Side-chain swaps in a minibinder against an alcohol dehydrogenase-like protein

The target is a protein from malvid plants that contains an alcohol dehydrogenase-like C-terminal domain; the sequence used may cover only one domain. The site considered here spans several helices and the loop near the N-terminus, and mixes nonpolar and charged side chains.

Target sequence: MWVFRIPDNMPLDVGAPLLCAGITVYSPMVYYGMNQPGKHLGVAGLGGLDHVAVKIGKAFGLKVTVISTSLKKESEAIDILGADLFLVSTDPAKFKAAIGTMDYIIDTIAAAHALAPLLSLLNVNGKLVTVGLPEKPLELPIFPLVIGRRIIGGSNVGGIKET

Starting binder sequence: SEKEWKKEKLREAYGHIKILMYVMYELMVDRAKLAIKKENPGDKEKAKKLIKKREKKLEESYKKNVEKLKKDYEEELKEIDN

Folding the sequences together gives this model.
């Protein structure tokens, strides 16, 4: 089994977190088949893991929408990270227009948040994968899963052990 | 055969690591751009020059690391045949 190596010219305090973040997002995307070119990926959150998720999504040839509650980071998401679209989820008209449009969502939010809005953005048979570990349980309403034949999955850093 | 299965798994791993290396490279570029812009407010021409210099160094390191990965991959292929 190959072990991914940190490049020799990368500072260890920068390289190790980037590698962990990369594996944390890449591993579940491959495992759940969230990598078919031309499909639409939603990235929820705009912290550390979401930067990685946008880059991996673009590397797979996906159309990438960053989902956020605020416009503050739209320019960063589009102009720097290379996301195709930005969705302000608190704008009712824009949110309604995005319902059922995504094939995959990777949820990088570490804080407590509602899952039902993210599930509603998925197309039929769409997949929501969570990669964060919120300190509190999240509520998972069953109706959105049933009515759309949607899948929710989880993953942790232990999927590819680097620690 | 067992040898062919091992080669297939090695090739799959090589492909994944290449993608991750590219993603890490792009993230390092993005972080460097943000840091240089933050450290040089109000001097866009200085920031632009520093960003180009940093991008070139990061690209050179990335290319070296990709070449090393390819050589390591080719060596492991040969070891499977032995």
């Amino acid at each position: 089994m190959w072990v991914f190596r940190i490049p020799d010219n990368m500072p260890l305090d920068v390289g190790a977190p980037l590698l962990c973040a990369g594996i944390t997002v890449y591993s579940p995307m491959v495992y759940y088949g969230m990598n078919q070119p031309g499909k639409h990926l939603g990235v929820a959150g705009l912290g550390g893991l979401d930067h990685v998720a946008v880059k991996i999504g673009k590397a797979f040839g996906l159309k990438v929408t960053v989902i956020s509650t605020s416009l503050k980071k739209e320019s960063e998401a589009i102009d720097i990270l290379g996301a195709d679209l930005f969705l302000v989820s608190t704008d009712p008209a824009k949110f309604k227009a995005a319902i059922g449009t995504m094939d995959y969502i990777i949820d990088t939010i570490a804080a407590a948040h509602a899952l039902a809005p993210l599930l509603s953005l998925l197309n039929v048979n769409g997949k929501l994968v969570t990669v964060g570990l919120p300190e509190k349980p999240l509520e998972l309403p069953i109706f959105p899963l049933v009515i759309g034949r949607r899948i929710i999955g989880g993953s942790n850093v232990g999927g590819i052990k680097e620690t | 055969s067992e040898k062919e299965w091992k080669k297939e798994k090695l090739r799959e791993a090589y492909g994944h690591i290449k993608i991750l290396m590219y993603v890490m490279y792009e993230l390092m570029v993005d972080r460097a751009k943000l840091a240089i812009k933050k450290e040089n407010p109000g001097d866009k021409e200085k920031a632009k020059k520093l960003i180009k210099k940093r991008e070139k160094k990061l690209e050179e390191s990335y290319k070296k690391n990709v070449e090393k990965l390819k050589k390591d991959y080719e060596e492991e292929l040969k070891e499977i045949d032995n």

The binder has 82 residues and two helices, and initially has no reliably modeled position on the target. All structures here are computed, so every effect on binding is a prediction rather than a measurement. Each mutant is made from, and compared with, the current lead, meaning the best design so far.

1. H16L+M24R+D30A+Y73Q alters three positions on binder helix 1 and one on helix 2, none with assignable contacts. The mutant comes out behind in the prediction, and the starting design stays. It too lacks a dependable placement, so contacts cannot explain the difference.

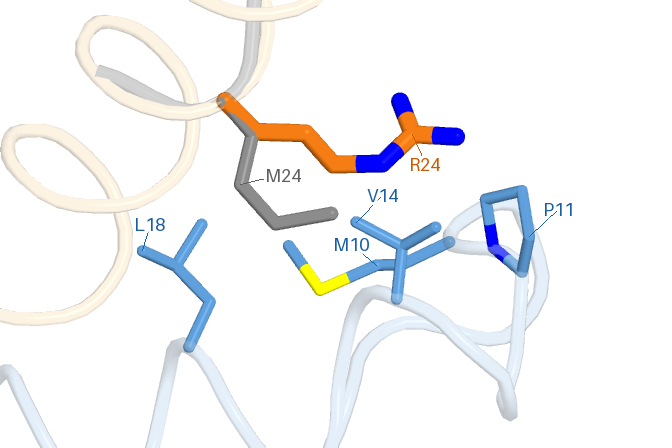
M24R near target M10, P11, V14 and L18, with the old binder laid onto the new pose; the old side chain is gray, the new one orange and target residues blue. In every panel, a dashed line is a polar contact in that particular model; the text follows the consensus of the predictions, so the two can differ.

2. I19F+D72A puts an aromatic ring on helix 1 and removes a charge from helix 2, again at positions without known partners. The pair is predicted to improve binding greatly and becomes the current lead. The binder now has a defined position, with its F19 against target Y26, A59 and F60, and its A72 against target N9 and M10. The ring plausibly suits that aromatic patch, while alanine may fit where aspartate would be costly to bury. Neither swap can be credited alone.

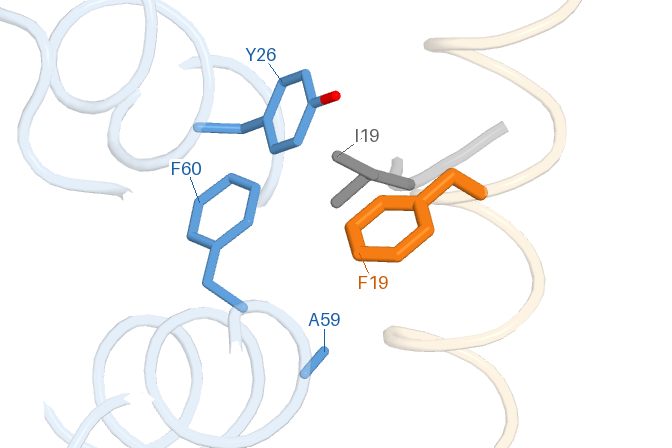
I19F with target Y26, A59 and F60.

3. L34I moves the branch point of a helix 1 side chain that rests on target E76 and I80. This mutant is expected to be a stronger binder and is carried forward. Isoleucine touches the same residues, so the contacts do not explain the gain, although a subtly better fit is possible.

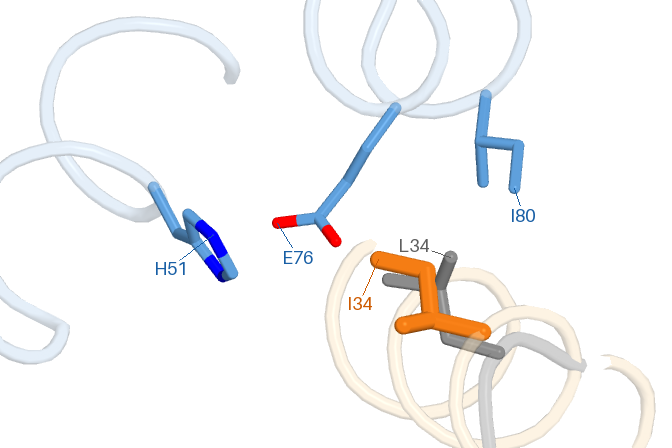
L34I with target H51, E76 and I80.

4. F19W+E76T enlarges the ring facing target Y26, A59 and F60, and replaces binder E76, which grazes target D8 and N9 from helix 2. Predicted binding is essentially unchanged, and the current lead stays. Tryptophan additionally reaches target I56, and threonine brushes target N9. Binder V23 also meets target A59, and binder K38 forms a salt bridge with target E76. The aromatic patch seems to accommodate a larger ring, but the added contacts bring no net benefit.

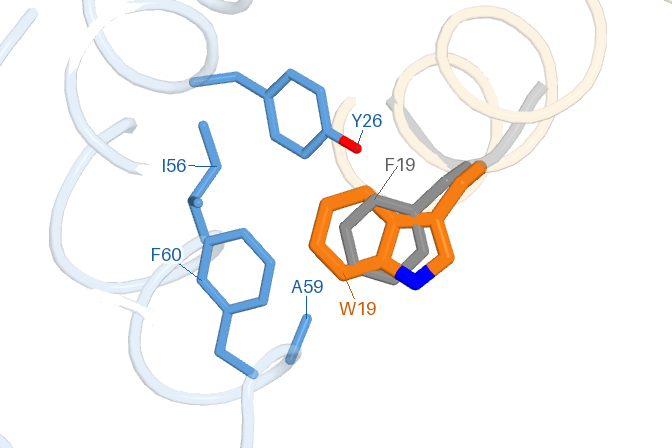
F19W with target Y26, I56, A59 and F60.

5. I17L+K38E+K48R+E55A changes a helix 1 residue lying against target F4, I6 and P7, plus three charged residues without lasting target contacts. The combination comes out ahead in the prediction and becomes the current lead. Binder L17 keeps the same partners, R48 and A55 remain off the interface, and E38 sits near target E76, a normally unfavorable pairing of like charges. Leucine may fit the loop better, but the contacts offer no clear explanation and no swap is isolated.

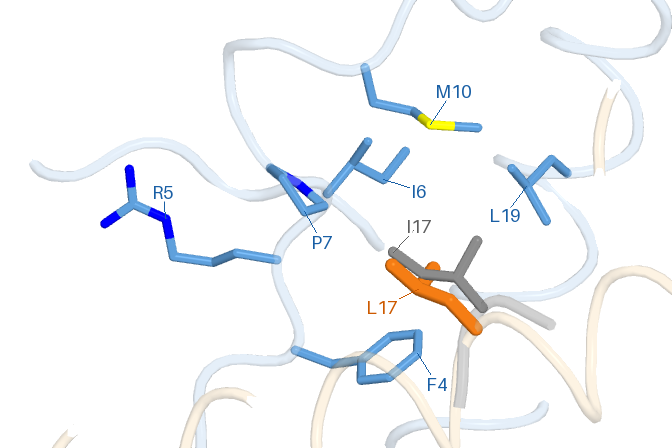
I17L with target F4, R5, I6, P7, M10 and L19.

6. L20W+N65F introduces two aromatic residues. Binder L20, on helix 1, nestles among target L19, G22, I23, Y26 and I56, while binder N65, on helix 2, skims target M10, D13 and V14. The swaps are predicted to impair binding severely and are dropped. The binder can no longer be placed reliably. Tryptophan probably overfills the space that leucine occupies, though N65F may contribute.

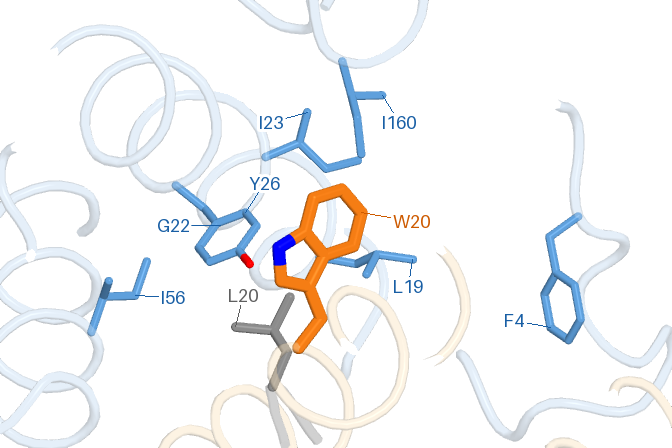
L20W with target residues including L19, G22, I23, Y26 and I56.

7. K18R+E79A changes one residue on each binder helix, neither in sustained contact with the target. Expected affinity stays level, and the mutant is not kept. Both new side chains also stay clear of the target, which probably explains the tolerance, although binder L69 gains a contact with target P7.

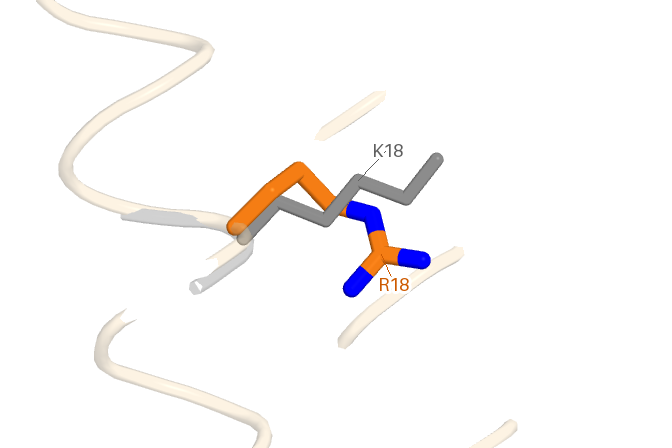
K18R, with no target residue near enough to be drawn.

8. E76N shortens and neutralizes a helix 2 residue that lightly touches target P7 and N9. The prediction shows no appreciable change, so the current lead stands. Asparagine forms a hydrogen bond to target N9, which at the interface edge may merely replace a bond to water.

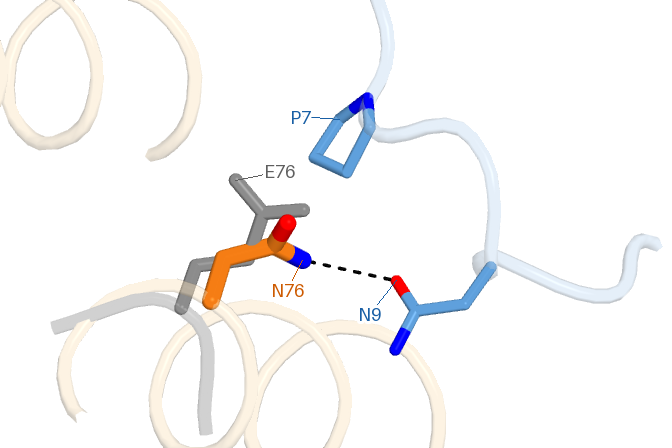
Binder E76N with target P7 and N9.

9. E12S+M21I+E26V+A72G involves both helices. Binder E12 has no steady partner, M21 grazes target L19, E26 grazes target K55, and A72 rests on target M10. The mutant is expected to be a much weaker binder and is discarded. Binder S12 and I21 make no lasting contact, V26 leans on target K55, and G72 only brushes target N9 and M10. Elsewhere, binder L20 loses target I56, L27 loses target L18, and E75 loses its hydrogen bond to target N9. Glycine removes a packing methyl group and may loosen helix 2, but the other swaps could share responsibility.

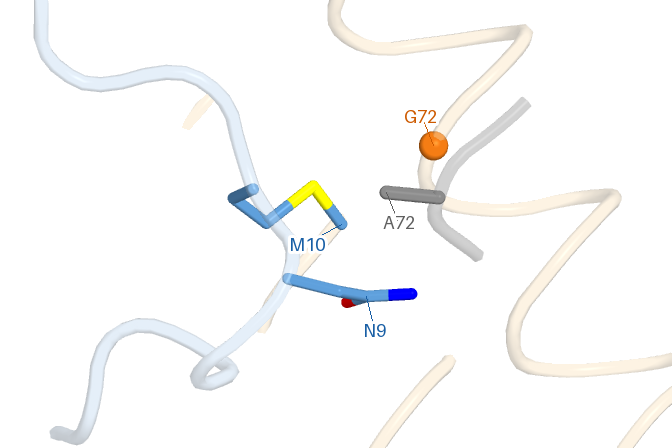
A72G with target N9 and M10.

10. L20Q+L27I+K68G+E76K changes binder L20, seated between target helices, and L27, which contacts target L18, H51, V52 and K55. It also replaces binder K68, salt-bridged to target D13, and the peripheral binder E76. This set falls far behind in the prediction and is not retained. No dependable bound arrangement remains. A polar amide in a nonpolar hollow, a lost salt bridge and a glycine within a helix are all plausible causes.

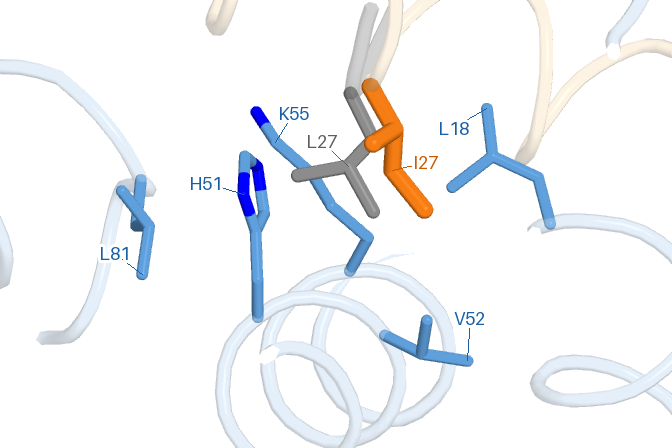
L27I with target L18, H51, V52, K55 and L81.

11. K33E+K37A+A72V+E75Q replaces two helix 1 lysines that skim target I80, along with binder A72, on target M10, and E75, hydrogen-bonded to target N9. Predicted affinity is about the same, leaving the current lead in place. Binder E33 settles against target I80 and V72 against target P7, N9 and M10, while A37 and Q75 lose contact. Position 72 apparently has room for valine, and the hydrogen bond seems dispensable, though gains and losses could cancel.

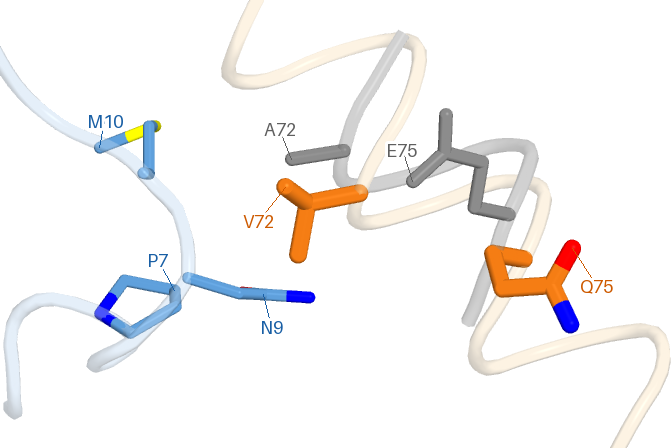
A72V+E75Q with target P7, N9 and M10.

12. E26D+D30Q+K68M+E75Y alters four charged binder residues. E26 brushes target K55, while D30 forms a salt bridge with that lysine and lies against target I80 and L81. Binder K68 pairs with target D13, and E75 bonds to target N9. The swaps are expected to reduce affinity sharply and are dropped. The model no longer settles on a binding position. Removing both salt bridges is a likely cause, although individual effects cannot be separated.

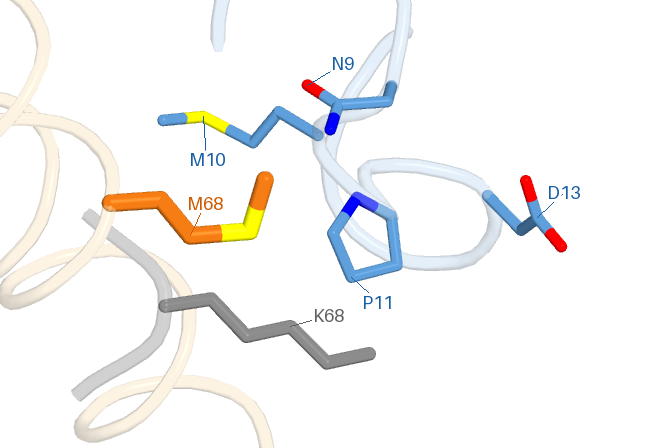
K68M with target N9, M10, P11 and D13.

13. K37Y replaces a helix 1 lysine that just reaches target I80. The mutant roughly ties with the current lead in the prediction and is not adopted. Tyrosine makes fuller contact with target I80, but this peripheral spot may be too exposed for extra packing to matter.

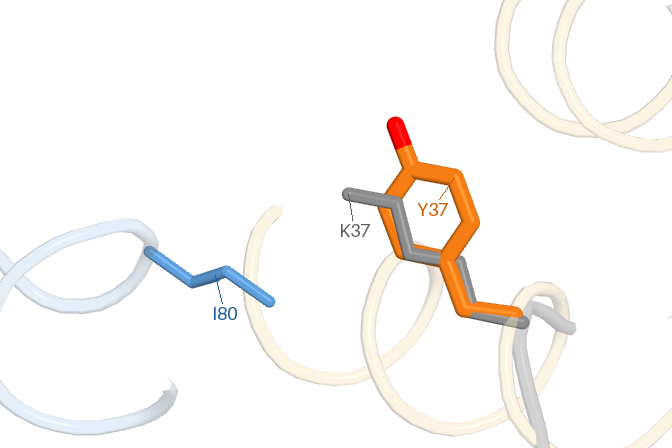
K37Y with target I80.

14. R31E reverses the charge of a helix 1 residue that hydrogen-bonds to the backbone of target G48. Modeled binding holds steady, and arginine is retained. Glutamate instead lies against target H51 and hydrogen-bonds to it, while binder M24 loses contact with target I56. One polar interaction appears to substitute for another.

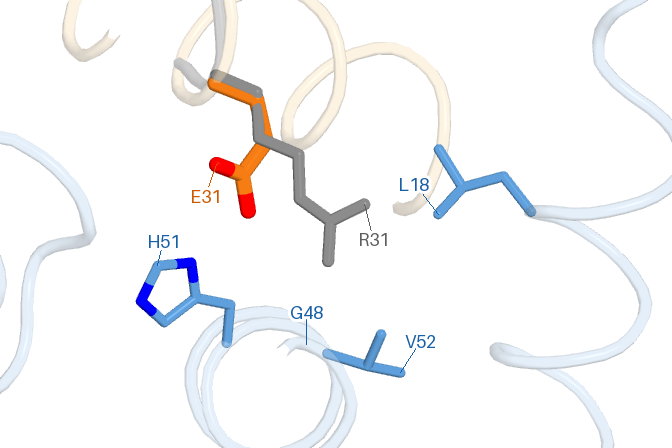
R31E with target L18, G48, H51 and V52.

15. D30N neutralizes the helix 1 aspartate that pairs with target K55 and touches target I80 and L81. The swap is predicted to impair binding and is rejected. Asparagine preserves the packing but offers target K55 only a hydrogen bond. Because size and shape hardly change, the negative charge itself is probably what matters.

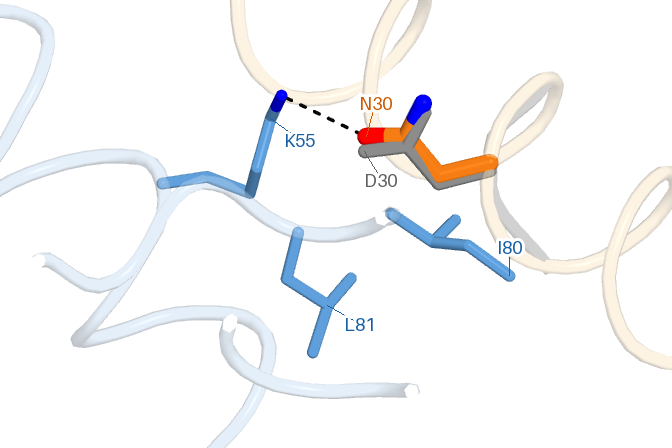
D30N with target K55, I80 and L81.

16. L17F+M24W+D30L+R31S runs along helix 1. Binder L17 contacts target F4, I6 and P7, and M24 lies among target L18, L19, G22, V52 and I56. Binder D30 and R31 engage target K55 and G48, respectively. The mutant is expected to be a far weaker binder, and the current lead is kept. Its placement on the target becomes uncertain. Crowding by tryptophan and loss of the aspartate charge are reasonable suspects, though only the latter has support from a single swap.

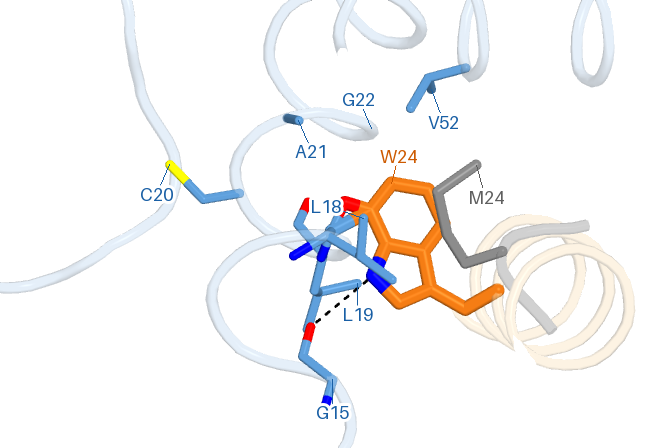
M24W with target residues including L18, L19, G22 and V52.

The best design overall is mutant 5, which carries I17L+I19F+L34I+K38E+K48R+E55A+D72A relative to the start. It comes out far ahead of that design in the prediction and has a confidently modeled interface.

Final binder sequence: SEKEWKKEKLREAYGHLKFLMYVMYELMVDRAKIAIKEENPGDKEKARKLIKKRAKKLEESYKKNVEKLKKAYEEELKEIDN

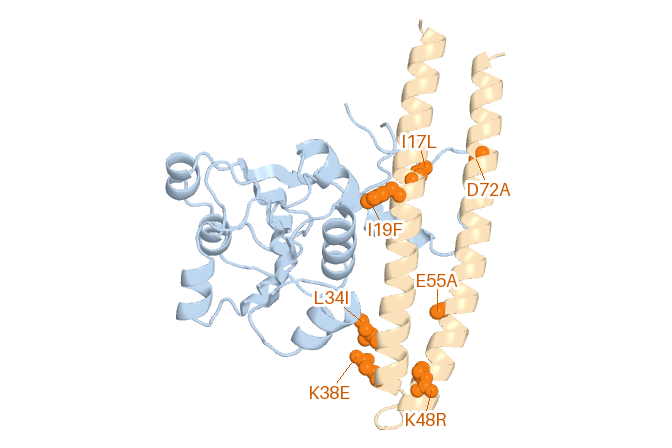
The final complex, with the target pale blue, the binder pale orange and side chains that differ from the start as orange spheres.

For this target, the predictions favor a largely nonpolar face on binder helix 1. Binder L20, V23, M24, L27 and M28 cover the target helices, and an aromatic residue at binder position 19 meets target Y26, A59 and F60. At one end, binder H16 hydrogen-bonds to target Y26 and L17 rests on the N-terminal loop; at the other, isoleucine is preferred to leucine at position 34. The clearest charge preference is for aspartate at binder position 30, opposite target K55, whereas position 31 accepts arginine or glutamate.

On helix 2, the favored designs place L69 and a small nonpolar residue at position 72 against target M10, and pair K68 with target D13. Combined swaps suggest, without isolating the causes, avoiding tryptophan at binder positions 20 and 24, a polar residue at 20, glycine or aspartate at 72, and loss of the lysine at 68. Extra contacts at peripheral binder positions 37 and 76 bring no predicted gain.